Designing a minibinder for a Vibrio DUF1525 domain-containing protein

Target sequence: MKWIVLAFSLLLAVQVNARLQVDVFCTSKVKECRAVRNDIKRLRGVDVKLNNLDETLVISEKWSEKMRLDPPKTEQEGVDRMSRWMNSHEGRKDMEKMASSVKAIERVVLSNIEKLPAFICEDKYVVYGGTLSEALKLCIEAKEQK

Starting minibinder sequence: MKRVPFPSSSSSASLYRLDDDDDDSSSSREEAKRIRQAAKLLQSLLSISDFKNDEPARDILSFMYLIPRILDRLLNS

The predicted pose of the binder on its target:
Amino acid sequence: MKWIVLAFSLLLAVQVNARLQVDVFCTSKVKECRAVRNDIKRLRGVDVKLNNLDETLVISEKWSEKMRLDPPKTEQEGVDRMSRWMNSHEGRKDMEKMASSVKAIERVVLSNIEKLPAFICEDKYVVYGGTLSEALKLCIEAKEQK
Amino acid sequence: MKRVPFPSSSSSASLYRLDDDDDDSSSSREEAKRIRQAAKLLQSLLSISDFKNDEPARDILSFMYLIPRILDRLLNS
Repeated sequence: MKWIVLAFSLLLAVQVNARLQVDVFCTSKVKECRAVRNDIKRLRGVDVKLNNLDETLVISEKWSEKMRLDPPKTEQEGVDRMSRWMNSHEGRKDMEKMASSVKAIERVVLSNIEKLPAFICEDKYVVYGGTLSEALKLCIEAKEQK
Repeated sequence: MKRVPFPSSSSSASLYRLDDDDDDSSSSREEAKRIRQAAKLLQSLLSISDFKNDEPARDILSFMYLIPRILDRLLNS
């Protein structure tokens, strides 16, 4: 027990509170999302997690287009096509990409994200629209008003 | 949902509190369960070299129809 333990605890608390956490949800189909990667590189004191929806979007659109152009005549035909795709080299590559990005889709649903870009700050606030810098400004102002 | 508007002369950004939203909670939880199930299924299927029965294919097919609806909702709002 000693002043050293109290000082160590204070230092740990300061380090934990020094970084704002922001989760970004985006896709390249949204104009405002295209600058986000560069904005992340310029920011300090912020932990940013980019949840990019592009891979899931591309794969799902590719599959949907195929089914639209050549609709299966029966439910079983649709299932058989899916089974062949799942066993194919292309299908397995796409499944790997989807498995790595599906958490972002789950998070969109659980957080009731309504539009993009979306910026979730500290699991307390969501900002829709704007740039990452604008979202951070709003998040910091909201934190200070508590 | 409670809005916390902040003045902005040139920004279209809007900030909201991530509070409990009980008007959508049961529907969102059901969608999240389906997505979580599909995520687990995708991971398990990546370790299997050949799929012999229809049940995994039916589950992934259902998931592949769900995702475009979610994305379309996000992109058209």

The binder starts with a short strand paired against target V126 and Y128. Its first helix follows the target from R92 to L110, while its second crosses target L57, W63 and M82 and ends beside I113 and L116. All structures and binding effects here are predicted by computer, and none is measured in the laboratory.

Every change is made in the binder. Each mutant is built from, and compared with, the best design so far, called the incumbent.

What does A39->R do in the first helix?

Result: The mutant outperforms the starting design in silico and becomes the incumbent. Alanine touches target V102, whereas arginine reaches target K103 and forms a salt bridge with E106. Pairing a long, positive side chain with that glutamate probably explains the gain.

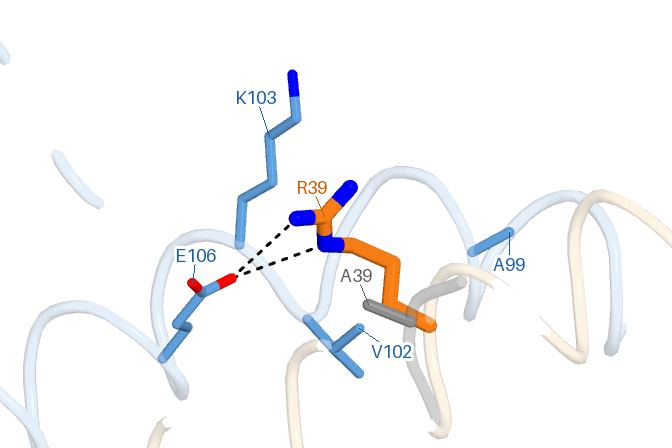
A39->R near target V102, K103 and E106, with the old side chain gray, the new one orange and target residues blue. Here and below, any dashes link polar atoms that lie close in one sampled model; some don't hold up in repeat predictions, and the text doesn't count them.

How do L15->I and R17->M in the strand fare together with L42->F and L74->Y in the helices?

Result: In silico, the mutant underperforms by a wide margin. I15 loses target C139 and A142, while M17 lies against target Y125. F42 adds target V102, and Y74 keeps the leucine's neighbors while hydrogen bonding to the target's I113 backbone. The first helix loses some contact with target V109 and R92. The larger rings may disturb the fit, but no change is isolated.

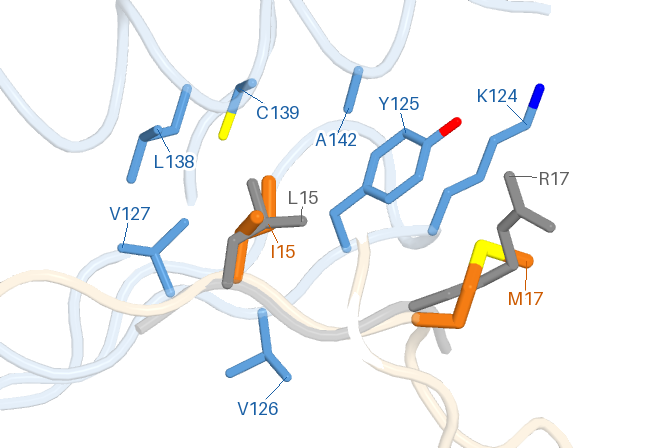
L15->I and R17->M beside target Y125, V127, L138, C139 and A142.

What follows from A13->I and D50->T in the loops, with Y65->L in the second helix?

Result: The mutant ties in silico, so the incumbent stays. I13 settles against target G130, E134 and L138, but L65 gives up the tyrosine's contact with target W63. Position 50 only grazes target N87 either way. These effects may be small or may cancel.

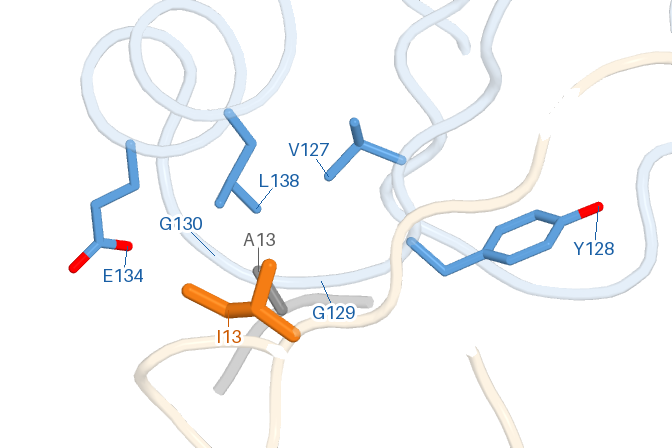
A13->I near target G130, E134 and L138.

Consider M1->L at the N-terminus, L18->V just past the strand and L46->D in the first helix: how do they compare?

Result: This mutant outperforms the incumbent in silico, and all three changes carry forward. L1 lets go of target N112 and V126. V18 keeps its backbone bond to target K124 but loses I120, D123 and V126. D46 trades contacts with target R92, M95 and E96 for a like charge near E96. Although binder L42, L45 and F51 find new packing, the contacts do not readily explain the gain.

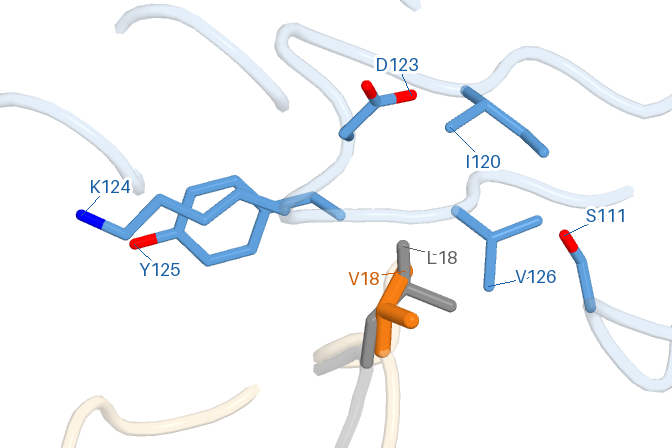
L18->V among target I120, D123, K124, Y125 and V126.

What happens with R3->K and D50->T in the loops and A57->I in the second helix?

Result: Predicted performance is about the same, and none is kept. I57 extends the alanine's contacts with target M82 and S83 to V79 and M86, but nearby binder D54 loses its hydrogen bond to target Q76. Positions 3 and 50 contribute little before or after.

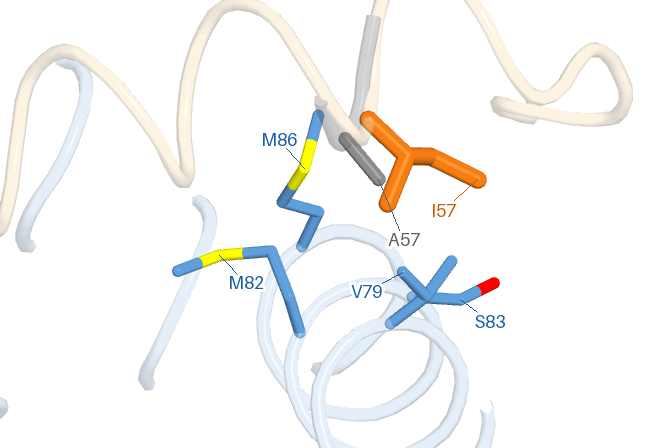
A57->I facing target V79, M82, S83 and M86.

How does the binder respond to E31->L in the first helix, plus F63->L and L74->D in the second?

Result: It underperforms severely in silico, and the model cannot place it reliably. In the incumbent, E31 merely brushes target V109, F63 rests on target T56 and V102, and L74 nestles among target V108, I113 and L116. A charge in that greasy niche is a plausible cause, though the smaller side chain at 63 could contribute.

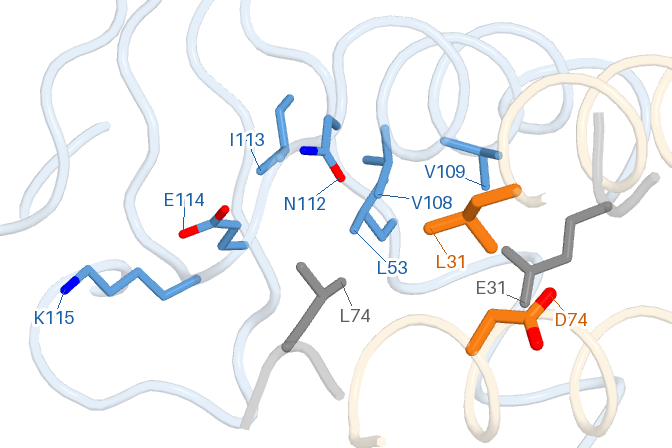
L74->D and E31->L overlaid on the incumbent's pose, near target V108, V109 and I113.

What about R3->Q, R17->Y and I67->L?

Result: Mutant and incumbent are level in silico, and the incumbent stands. Position 3 still has no lasting partner, and Y17 lies on target Y125 as arginine does. In the second helix, L67 keeps target T56 and S60 and exchanges L57 for I105, suggesting that either aliphatic shape fits.

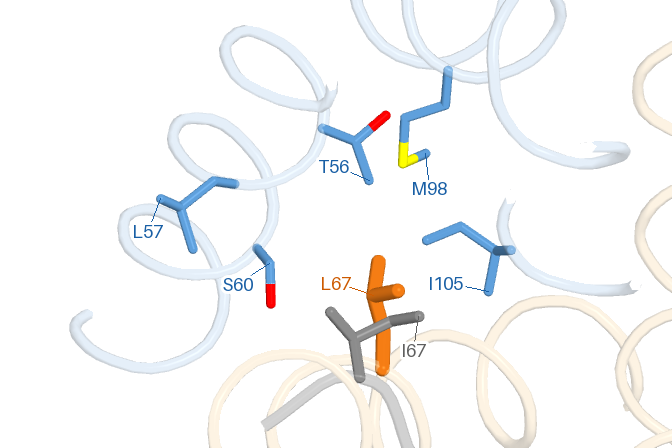
I67->L beside target T56, L57, S60 and I105.

Where do F6->L, L15->I, the reversal V18->L and M64->F take the design?

Result: Together they outperform the incumbent in silico and are adopted. L6 finds target Y125, and L18 recovers target I120, D123 and V126. In the second helix, F64 adds target M82 to the methionine's contacts with S60, W63, W85 and M98. Binder R3 also bonds to the target backbone at S111 and N112. Fuller nonpolar packing may be responsible. I15 loses target A142, but its presence here suggests it does not by itself explain the earlier setback.

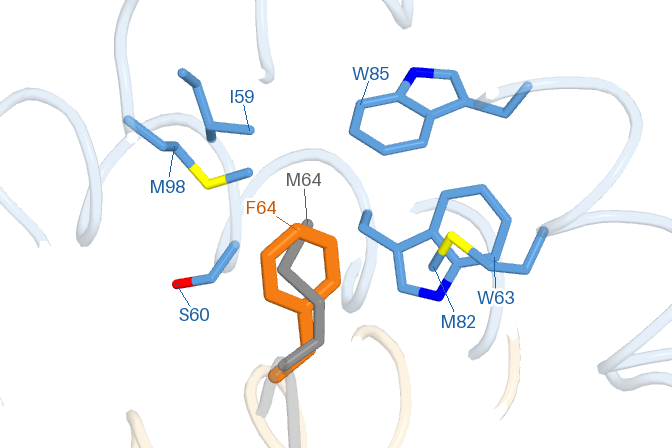
M64->F among target S60, W63, M82, W85 and M98.

What is the effect of L42->I and Q43->E in the first helix, with I60->F in the second?

Result: The mutant outperforms in silico and takes over as incumbent. I42 keeps the leucine's partners, target M95, M98, A99 and V102, while E43 only skims target K103. F60 reaches beyond target M82 and M86 to W85, M95 and M98. A ring suits this methionine-rich surface and is the likeliest contributor, although it is not tested alone.

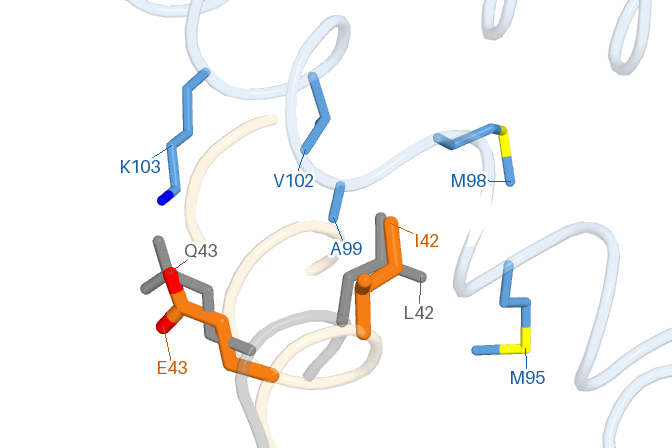
L42->I and Q43->E near target M95, M98, A99, V102 and K103.

How do L1->M, A13->I and S14->A compare?

Result: They make no real difference in silico and are dropped. Position 1 stays free. I13 gains target E134 and L138, but A14 loses the serine's backbone bond to target Y128, and binder S12 loses its bond to target E134. Again, extra packing at 13 comes without a net gain.

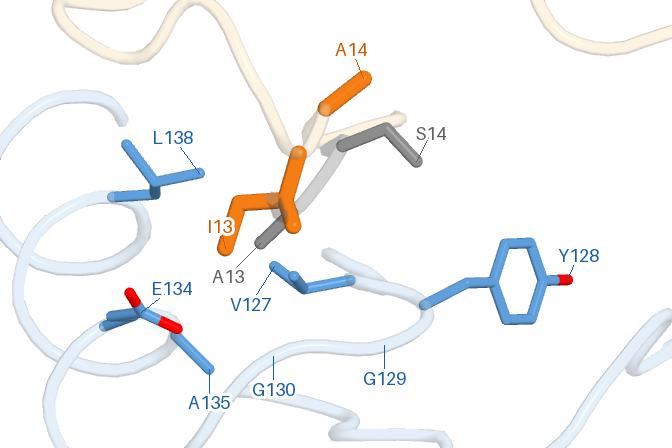
A13->I and S14->A near target Y128, E134 and L138.

What comes of combining A13->V, R39->H, I67->Q and L74->V?

Result: The combination heavily underperforms in silico, with no trustworthy bound arrangement. Position 13 has little contact to lose. Histidine, however, is shorter than R39 and mostly uncharged, a poor substitute opposite target E106. Glutamine brings polarity to I67's place by target L57 and I105, and valine shortens L74's reach toward target L116. Any of these could matter.

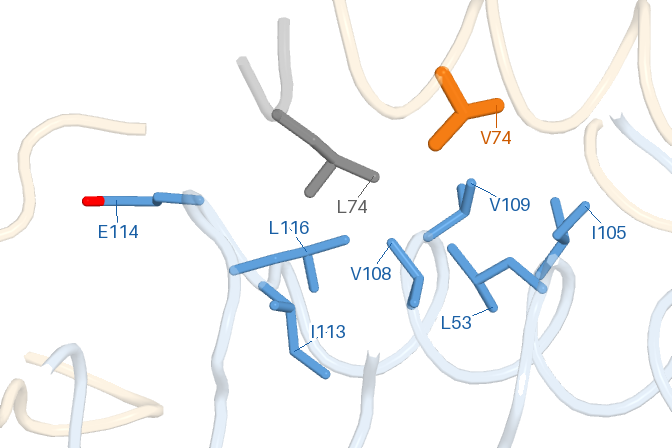
L74->V overlaid on the incumbent's pose, near target V108, I113 and L116.

What does L71->F do alone, late in the second helix?

Result: The two designs perform alike in silico, so leucine stays. The ring keeps target L57 and swaps K29 for L53 and I105. This spot appears to accept either hydrophobic side chain.

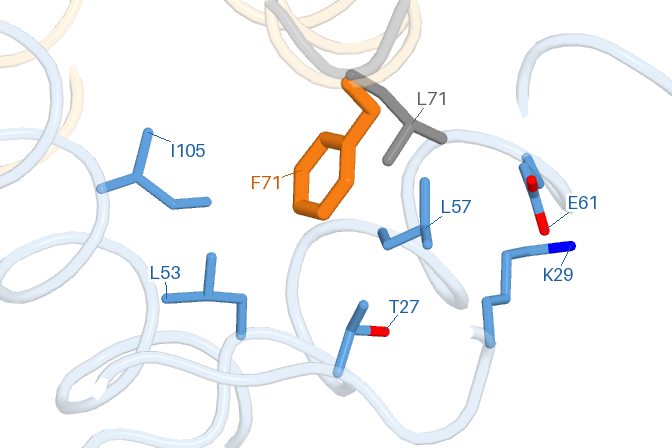
L71->F near target K29, L53, L57 and I105.

And how does F64->L fare alone?

Result: It roughly matches the incumbent in silico and is not adopted. Leucine retains target S60 and W63, adding a backbone bond to S60, but loses I59, M82, W85 and M98. The ring's wider reach thus seems dispensable here, a reason not to credit the earlier gain to M64->F alone.

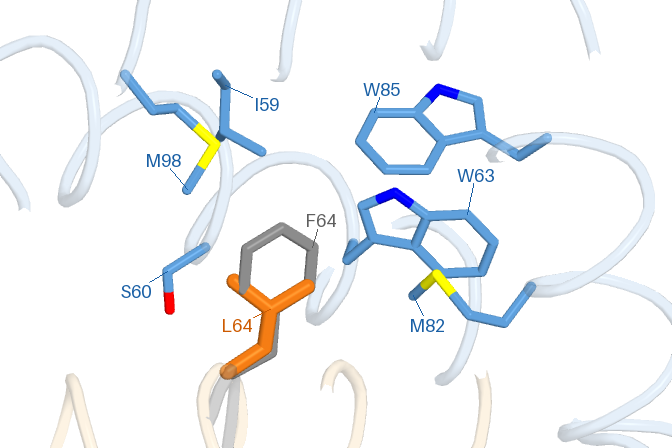
F64->L among target I59, S60, W63, M82, W85 and M98.

What happens when A32->R and I35->T in the first helix join R58->L and L74->Q in the second?

Result: The mutant underperforms drastically in silico, and its placement is uncertain. In the incumbent, A32 touches target L110, I35 covers target I105 and V109, and L74 sits by target V108 and L116, so all three changes bring polar groups to nonpolar surfaces. Leucine also cannot reproduce R58's salt bridge to target E75 or hydrogen bond to Q76. The blame cannot be divided.

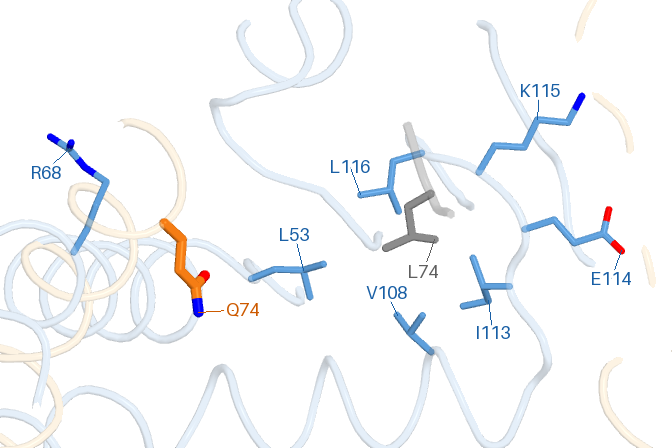
L74->Q overlaid on the incumbent's pose, near target V108, I113 and L116.

How do the aromatic changes Y16->W, R58->F and F64->Y perform?

Result: In silico they underperform greatly. W16 preserves the strand's backbone bond to target V126. F58 still touches target V79 but forfeits E75 and Q76, and Y64 retains only target W63. Since leucine at 64 sheds contacts without penalty, the lost polar pairing at 58 or an awkwardly placed hydroxyl at 64 seems a likelier cause than reduced packing alone.

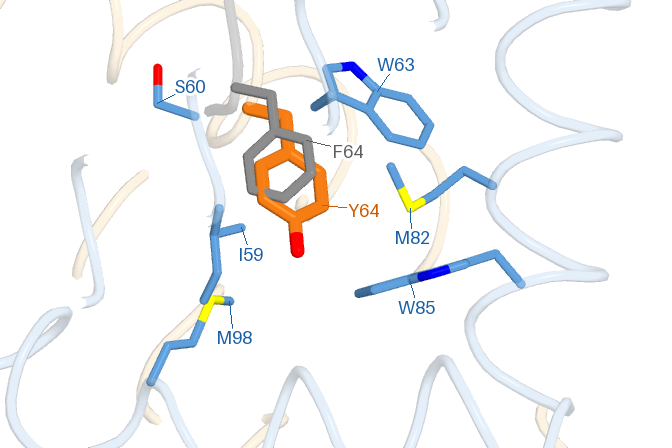
F64->Y among target S60, W63, M82, W85 and M98.

What do L41->H, D50->E, I67->F and L71->K do together?

Result: This mutant underperforms the incumbent markedly in silico. Position 41 has little contact to begin with, and E50 keeps the aspartate's hydrogen bond to target N87. F67 loses target T56 and I105, K71 leaves target K29 and L57, and binder A32 and I35 lose packing too. Bulk at 67 or charge at 71 may unsettle both helices.

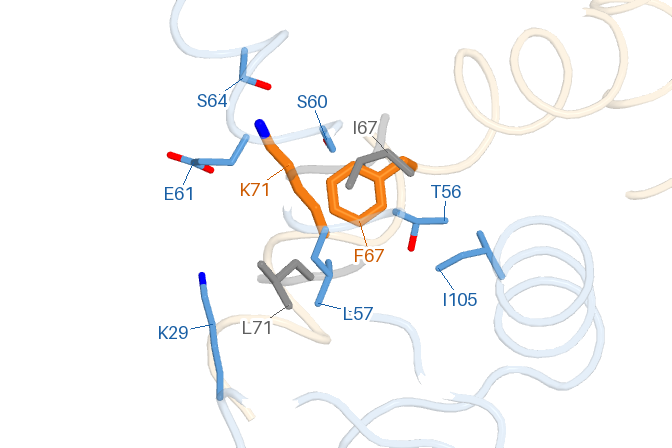
I67->F and L71->K near target K29, T56, L57 and I105.

What does S14->A do by itself in the strand?

Result: Performance in silico is essentially unchanged, and serine stays. The bond to target Y128 persists this time. It joins backbone to backbone, so the serine hydroxyl appears unnecessary.

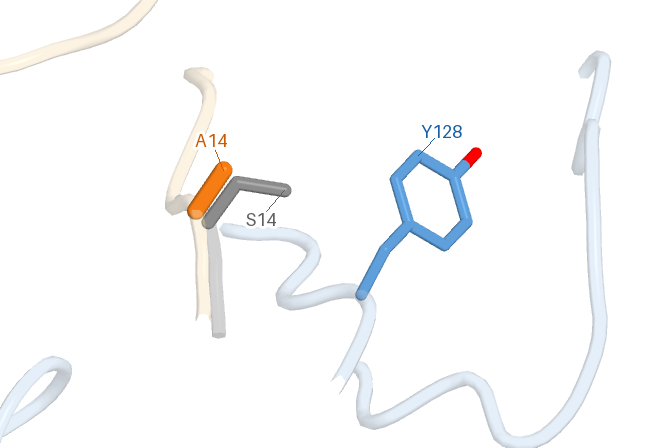
S14->A beside target Y128.

How do L6->Y, R39->F and R73->A turn out?

Result: The mutant underperforms sharply in silico and is set aside. Y6 leaves target Y125, and binder R3 loses its bonds to target S111 and N112. Position 73 is marginal either way. F39 touches target V102, K103 and E106 but cannot form the salt bridge, a loss consistent with the benefit of A39->R, though not isolated here.

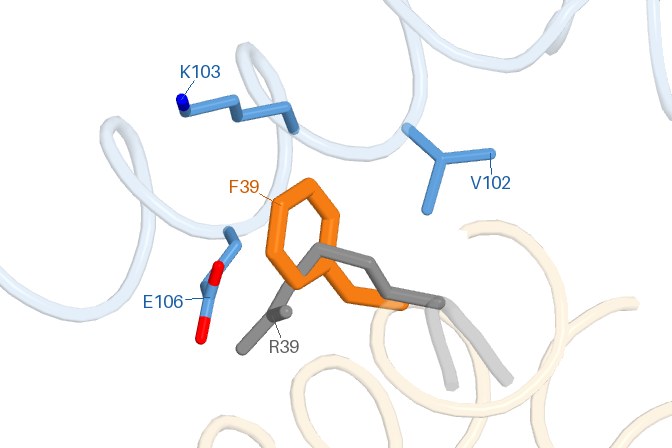
R39->F facing target V102, K103 and E106.

The best design overall is the incumbent carrying M1->L, F6->L, L15->I, A39->R, L42->I, Q43->E, L46->D, I60->F and M64->F. It far outperforms the start in silico, and its interface is modelled with confidence.

Final sequence: LKRVPLPSSSSSASIYRLDDDDDDSSSSREEAKRIRQARKLIESLDSISDFKNDEPARDFLSFFYLIPRILDRLLNS

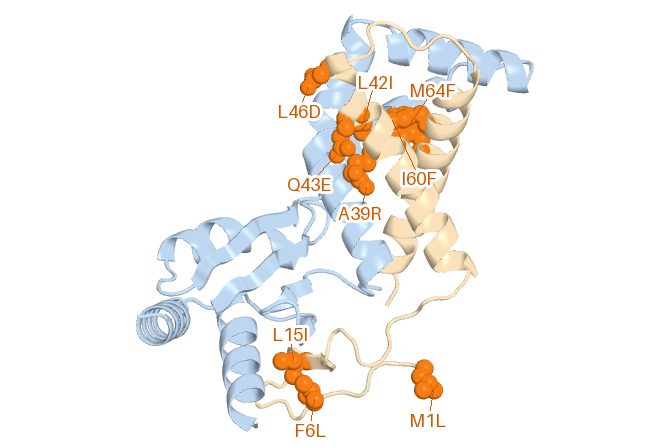
The whole final complex, with the target pale blue, the binder pale orange and side chains that differ from the start as orange spheres.

The predictions favor a binder that pairs its strand with target K124 to Y128 and covers the target's helices with nonpolar side chains. That means aliphatic residues at binder positions 15, 18, 35, 42 and 67, phenylalanine at 60, and phenylalanine or leucine at 64 and 71. Leucine is the safest choice at 74, facing target V108, I113 and L116: every mutant replacing it underperforms badly in silico, although always alongside other changes.

They also favor arginine at binder 39 opposite target E106, the one gain traced to a single change, and at 58 opposite target E75. On this computed evidence, avoid removing those arginines, putting polar or charged groups at 35, 64, 67, 71 or 74, or placing rings at 42 or 67, bearing in mind that these warnings come from combined changes. Extra bulk at 13 or 57 adds contacts with no predicted advantage.